Side-chain swaps in a minibinder against CheW

The surface of the bacterial chemotaxis protein CheW covered by this 68-residue minibinder was a largely nonpolar stretch of strands, bordered by loops and a helix. Two binder helices lay across it. All structures and binding outcomes here were computed, and none was tested experimentally.

Target sequence: MSGAEIAVASTQYLTFRLGEETFALDVAEVREILDFTTVTKVPRTPSFMRGVINLRGSVVPVMDLRLKFGMSATEQTVNSCVIVVELTIEDDQVVVGVLADAVQEVIDLEPEQVEPAPRIGTRLNMEFIVGMGKHNGGFMMILDLDKIFQSSDLATDEAA

Starting binder: GPSAEEAEGFLEALIEFIEEILDNGEADPERVDRLFRRARKYLYIFFGDPGSEVLEKLDRYAEAWRRR

Backbone model:
């Protein structure tokens, strides 16, 4: 078996919006969803670092994915929230938050519902994208948060 | 450069939160070590190389809490 080259079996995804675009991430990585109001703004940090939260005695940084993707900053609304995810970085489990304009639903996608992201016409770094999901006549961009948080692009974007 | 100043800003925020957590709860050695180890990992995740001055500052705060 070759891991990433094998067609993915049906996988559950949490769908959410950033602006008018629909995104998704693997439900297995999601730990909980919190109200945006729990985020404490941190000054003098990169703009996409929206802040931190105290999650039951742990410090959890929160990334503004809209800013990371070249959109305007996430606004606090009744629908906005923090999706808390657990990632494996260098064999260690790390908990981080990502902002969403709204969380929508959990869906199942069969492998044939996931297509490679187009290489032309996208503004996103293709390294961060698993693929494009097709569901109910619409498309969503499936994110690879492990690569977003493990990528030196995070630090490079900050320096530039 | 800009990333060095941003790394220091992030460090200051992490320490402020860690100290608030430890002041409002039990500051046993394992909890202190866990919180500061996590902070160190976040510095590397967000900055790649946060710089020796930033890491030394983090270590000084960790050591101060271990002695309490």

Each variant was built on, and compared with, the best design so far, called the reference.

Once Y44F was made, the binder was predicted to grip CheW more loosely. Y44, on the second helix, had no steady target contact, and the variant could not be placed reliably. The interface did not explain why removing a hydroxyl mattered.

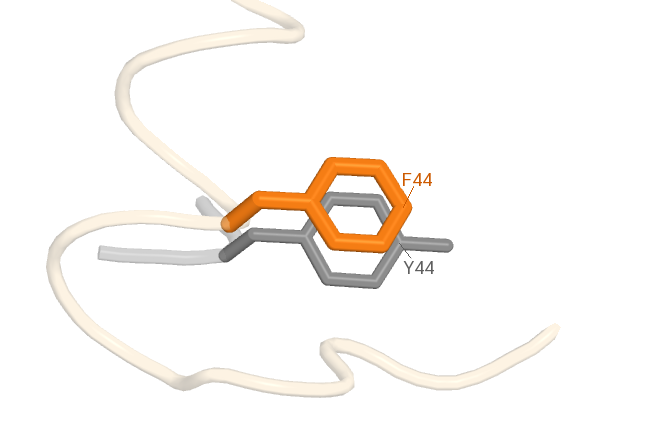
Y44F, with the old side chain gray and the new one orange; target residues, blue in these close-ups, are too distant to appear. Here and below, any dashes link polar atoms that lie close in one sampled model; the text follows the consensus of the predictions, so the two can differ.

E6Q left the modelled binder about equally good. On the first helix, E6 had rested against target T45 and P46, near the like charge of target E158. Glutamine removed that charge but retained only the P46 contact, so the effects may have cancelled. The swap was not kept.

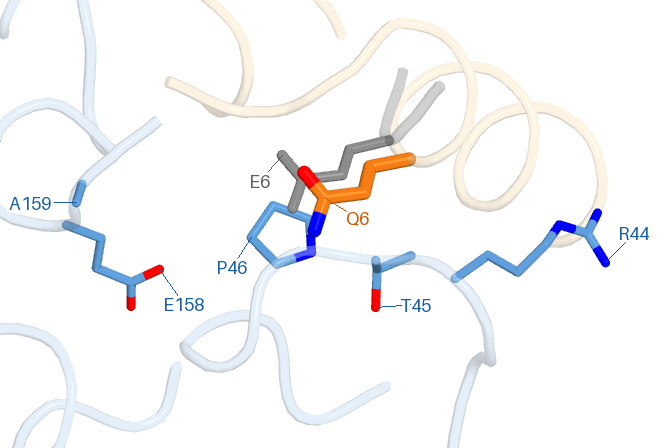
E6Q with target R44, T45, P46, E158 and A159.

Introduced into the reference, F46Y produced a large loss in predicted binding. Binder F46, on the second helix, had sat among target F48, M49, P61, F149 and L154. The variant had no dependable pose, plausibly because these nonpolar surroundings offered a hydroxyl neither room nor a partner.

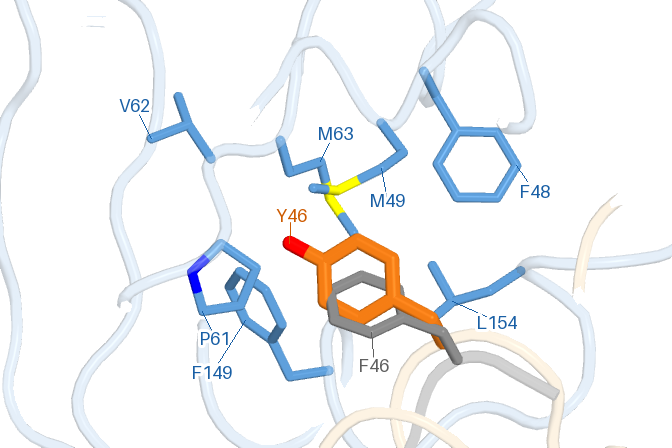
F46Y with target F48, M49, P61, F149 and L154.

The R31K variant was expected to bind more weakly. R31, on the second helix, had only grazed target G57, and the lysine version's position was uncertain. So marginal a contact hardly accounted for the result.

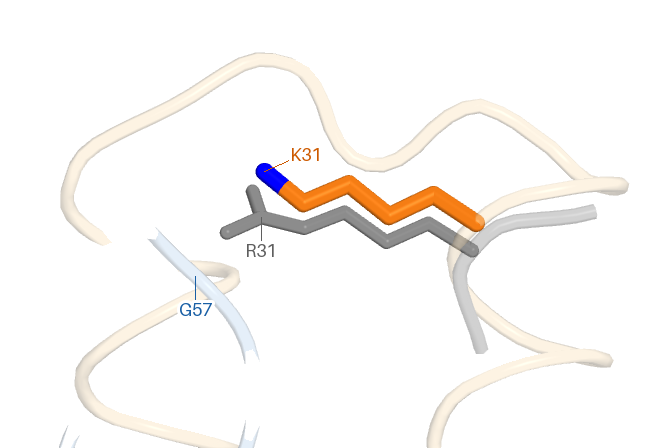
R31K beside target G57.

With A13M, I21Q and F47Y made together, the computed grip loosened. Binder A13 had met target V42, I21 had lain against target N54, G57 and S58, and F47 against target P46. Added bulk or polarity could have disturbed any of these, but no reliable pose emerged to distinguish them.

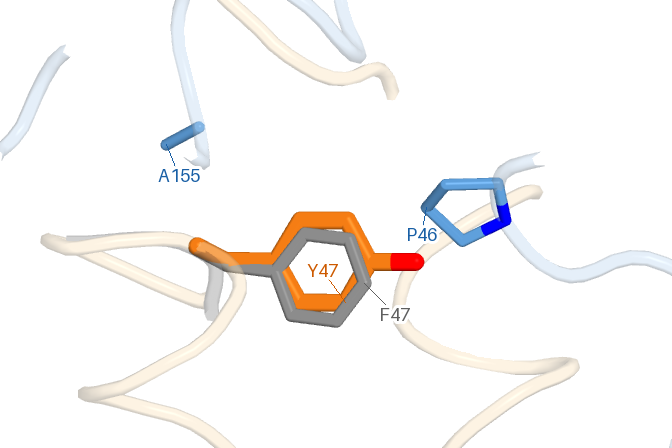
F47Y, overlaid on the earlier pose, with target P46 and A155.

E12P left a much weaker binder in the prediction. E12 had merely brushed target R44, yet the variant found no convincing placement. Proline lacks the amide hydrogen needed within a helix, so distortion of the first helix was the likely cause.

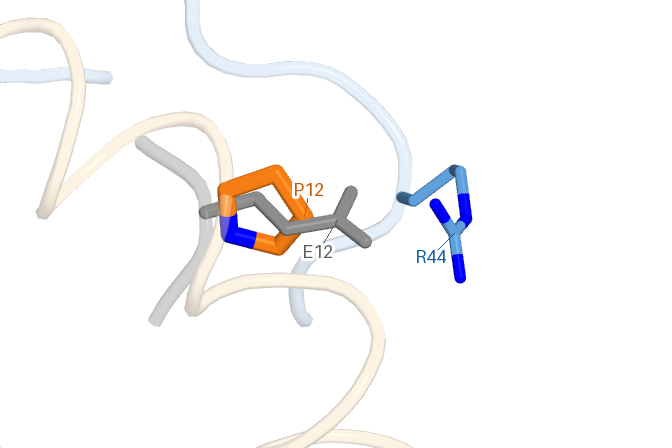
E12P, overlaid on the earlier pose, beside target R44.

Together, E6Q, G9A and L14Q produced a gain in predicted binding and were carried forward. Q6 held target T45 and P46, A9 settled against target R44 where glycine had only skimmed the loop, and Q14, like leucine, scarcely reached target V59. Binder F47 also gained target M49. Alanine favors helices and adds a little packing surface, but its contribution was not isolated; E6Q alone had been neutral.

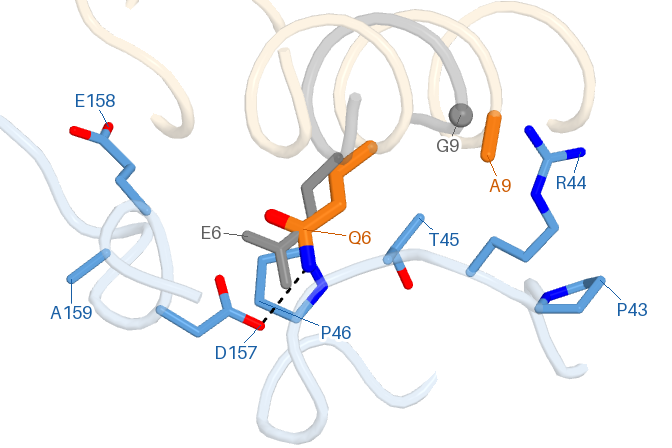
E6Q and G9A with target R44, T45, P46 and E158.

One would have expected the Y42I variant to bind far more weakly. Binder Y42, on the second helix, had covered target P61 and V94 and hydrogen-bonded to the backbone of target V95. The variant's pose was unresolved; a shorter, branched side chain perhaps fitted poorly where a ring had lain.

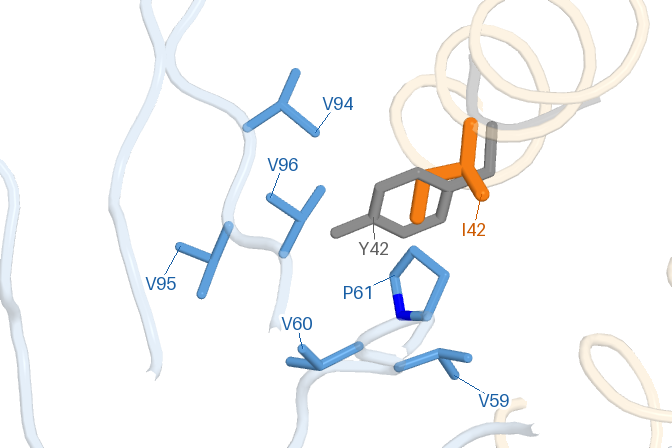
Y42I with target P61, V94 and V95.

Once R38Q and F46Y were combined, the modelled binder held more loosely. R38, on the second helix, had hydrogen-bonded to target S58, while F46 had occupied its nonpolar pocket. No trustworthy pose remained. The earlier F46Y result made tyrosine the likelier cause, though this pair could not establish that.

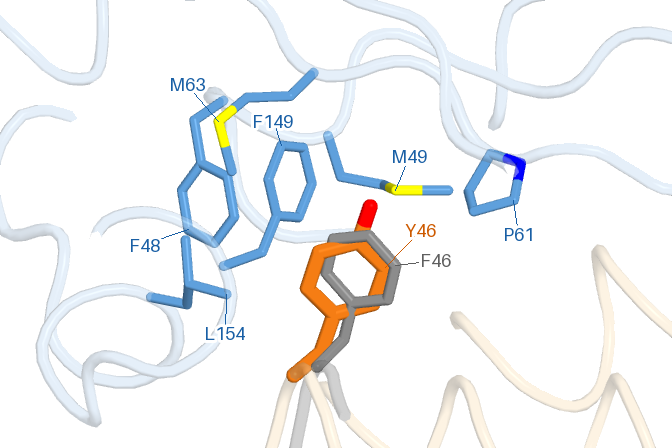
F46Y with target F48, M49, P61, M63, F149 and L154.

Y42H with I45L left a stronger predicted binder, which became the reference. Histidine kept a ring against target P61 but gave up target V94 and the hydrogen bond to V95, suggesting that bond was dispensable. Leucine retained target I89 and exchanged V94 for F149, extending toward the pocket around binder F46. Neither swap could be credited separately.

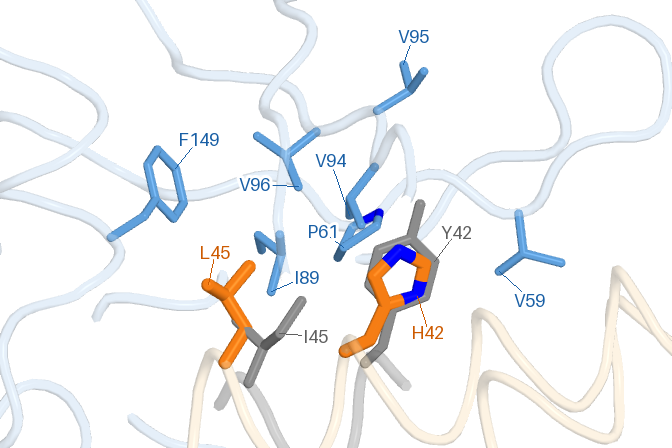
Y42H and I45L with target P61, I89, V94, V95 and F149.

Introducing I18D, I21T and L45Q produced a large loss in computed binding, with no secure pose. Binder I18 had been just within reach of target V59, I21 had covered the turn at target G57, and L45 had met target I89 and F149. Each swap made a nonpolar side chain polar, probably costing packing at the interface or between the binder's helices.

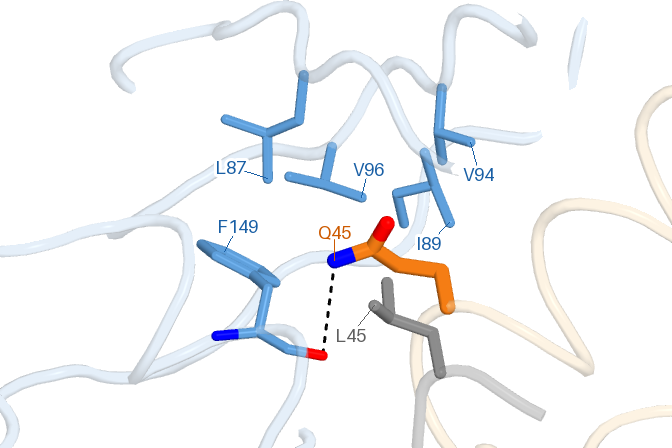
L45Q with target L87, I89, V94, V96 and F149.

The variant carrying I21V, R37F and K41A was expected to bind far more weakly. Binder R37 had formed a salt bridge with target D92. K41 had formed one with target E90, hydrogen-bonded to the I89 backbone and leaned on D92 and V94. Losing both positive charges beside this acidic patch may have hurt, but position 21 also shrank, and the pose was uncertain.

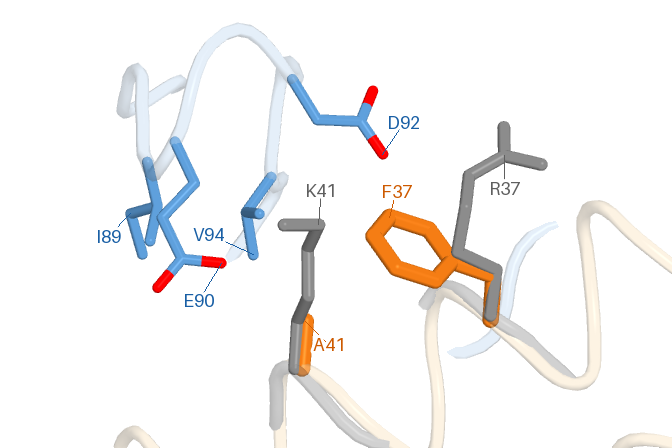
K41A and R37F, overlaid on the earlier pose, with target I89, E90, D92 and V94.

After F10N and A13M, the predicted grip was far looser and the placement unreliable. Binder F10 had rested on target M49 and P61, which a small polar asparagine would cover poorly. Methionine may have crowded target V42, although A13M was never tried alone.

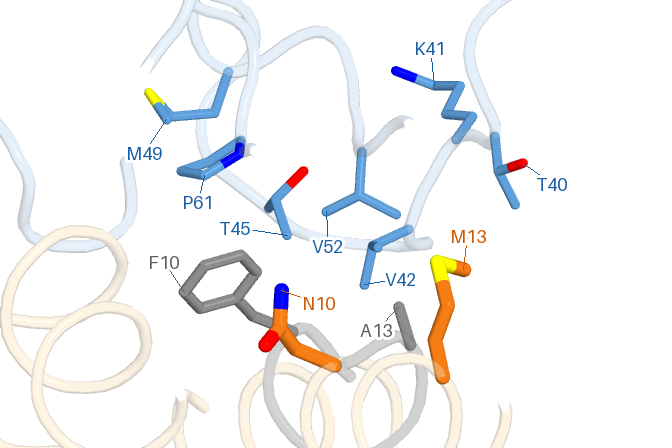
A13M and F10N with target V42, M49, V52 and P61.

L35F left the modelled binder much weaker. On the second helix, L35 had made only glancing contact with target G57 and V59. Phenylalanine pressed against both and S58, and binder H42 gained a hydrogen bond to the target V95 backbone. These additions did not explain the loss, although the larger ring may have strained the fit.

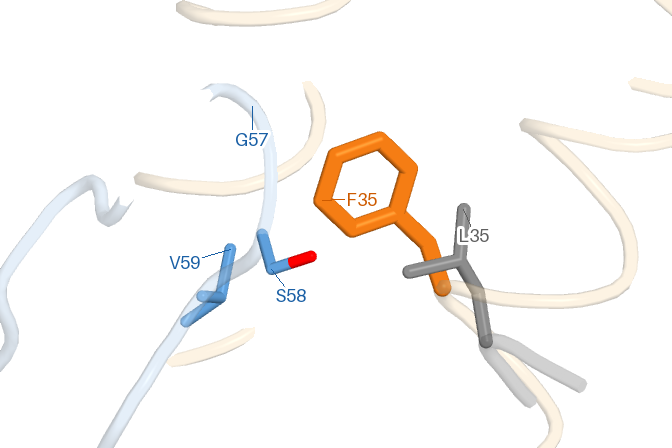
L35F with target G57, S58 and V59.

Made together, L45M, F46L and F47L produced a large predicted loss in binding. The original binder residues had spanned target I89, F149, the pocket at F48 and M49, and P46. All replacements were nonpolar, yet no dependable pose resulted, suggesting that size and shape mattered somewhere in this cluster.

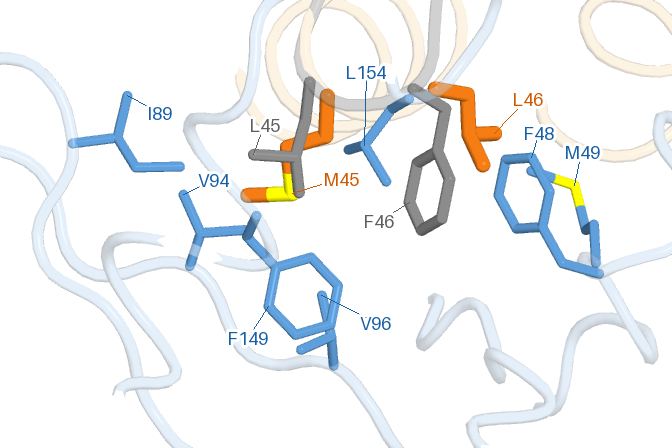
F46L and L45M, overlaid on the earlier pose, with target F48, M49, I89 and F149.

R38Q alone was expected to bind more tightly, and it was retained. In this reference, R38 had formed a salt bridge with target D92 and a hydrogen bond to the target Q93 backbone; glutamine only brushed target S58. Binder R37 also lost its bridge to D92, while binder R34 gained a hydrogen bond to S58. The contacts did not clearly explain the gain, though less crowding of positive charge on the second helix may have helped.

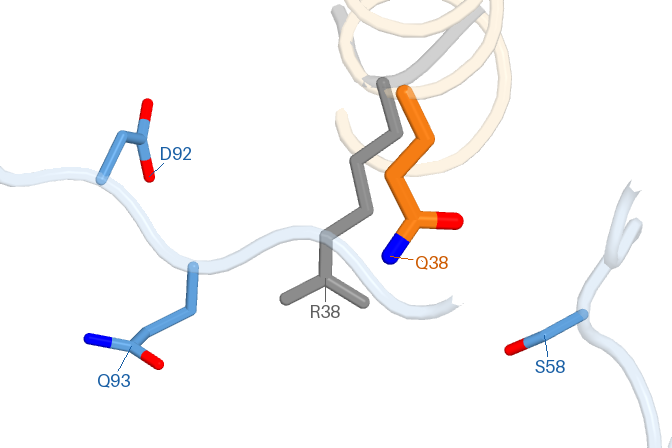
R38Q with target S58, D92 and Q93.

Once I21W was made, the computed grip became far looser. Isoleucine had fitted against target N54, G57 and S58, whereas tryptophan met R56 and G57. Binder Q38 gained a hydrogen bond to the target Q93 backbone, but F17 lost target I53 and R34 lost its bond to target S58. The bulky ring seemed to displace the binder from the turn.

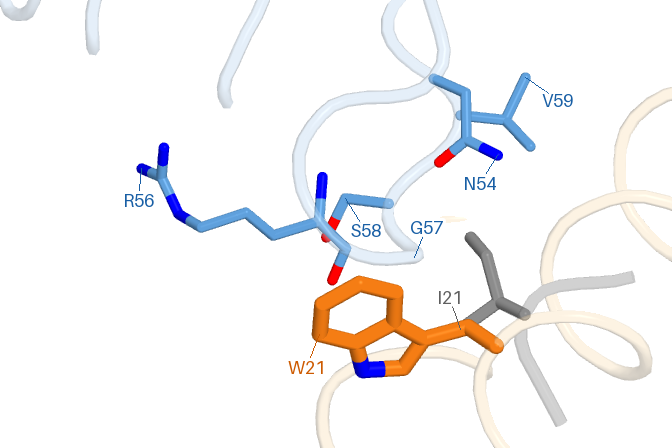
I21W with target N54, R56, G57, S58 and V59.

F17L left a stronger binder by prediction and was kept. On the first helix, leucine preserved the packing against target V52, I53, N54 and V59, giving up only T40. The smaller side chain may have seated more comfortably on these strands.

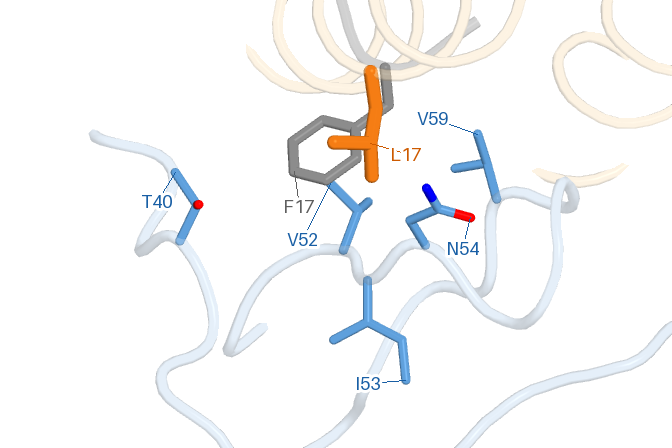
F17L with target T40, V52, I53, N54 and V59.

This last variant was the best overall, carrying E6Q, G9A, L14Q, F17L, R38Q, Y42H and I45L. It was predicted to bind far better than the starting design, with a confidently modelled interface.

Final binder: GPSAEQAEAFLEAQIELIEEILDNGEADPERVDRLFRQARKHLYLFFGDPGSEVLEKLDRYAEAWRRR

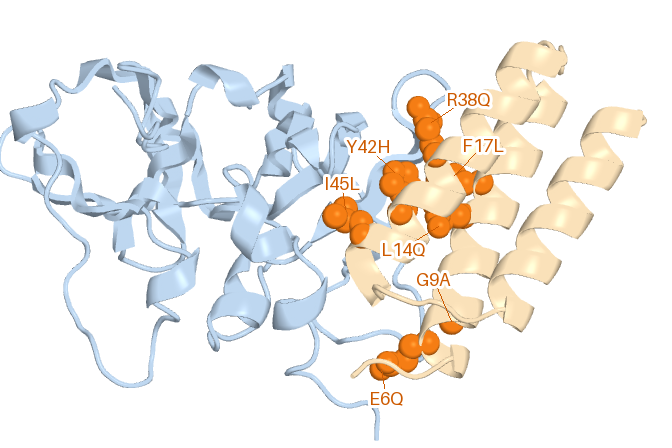
The final complex, with CheW pale blue, the binder pale orange and side chains differing from the start as orange spheres.

The predictions favored a closely fitted nonpolar core. Binder F46 filled the pocket of target F48, M49, P61 and F149, flanked by F10, L45 and F47, with a ring at position 42 over target P61. On the target's V52–V59 stretch, they favored moderate aliphatic side chains, leucine at 17 and isoleucine at 21, while alanines at 9 and 13 lay against the neighboring loop. Polar contacts lined the rim of the best design: binder E5 and E12 paired with target R44, K41 with target D92, and R34 with target G57 and S58, although their individual worth was not established. Glutamine was preferred to arginine at 38.

The predictions disfavored a hydroxyl at 46, isoleucine at 42, large rings at 21 or 35 and proline within the first helix, as well as combinations that made the core polar. Even conservative swaps at Y44 and R31, with little or no target contact, lowered predicted binding, and extra contacts were no guarantee of a better fit.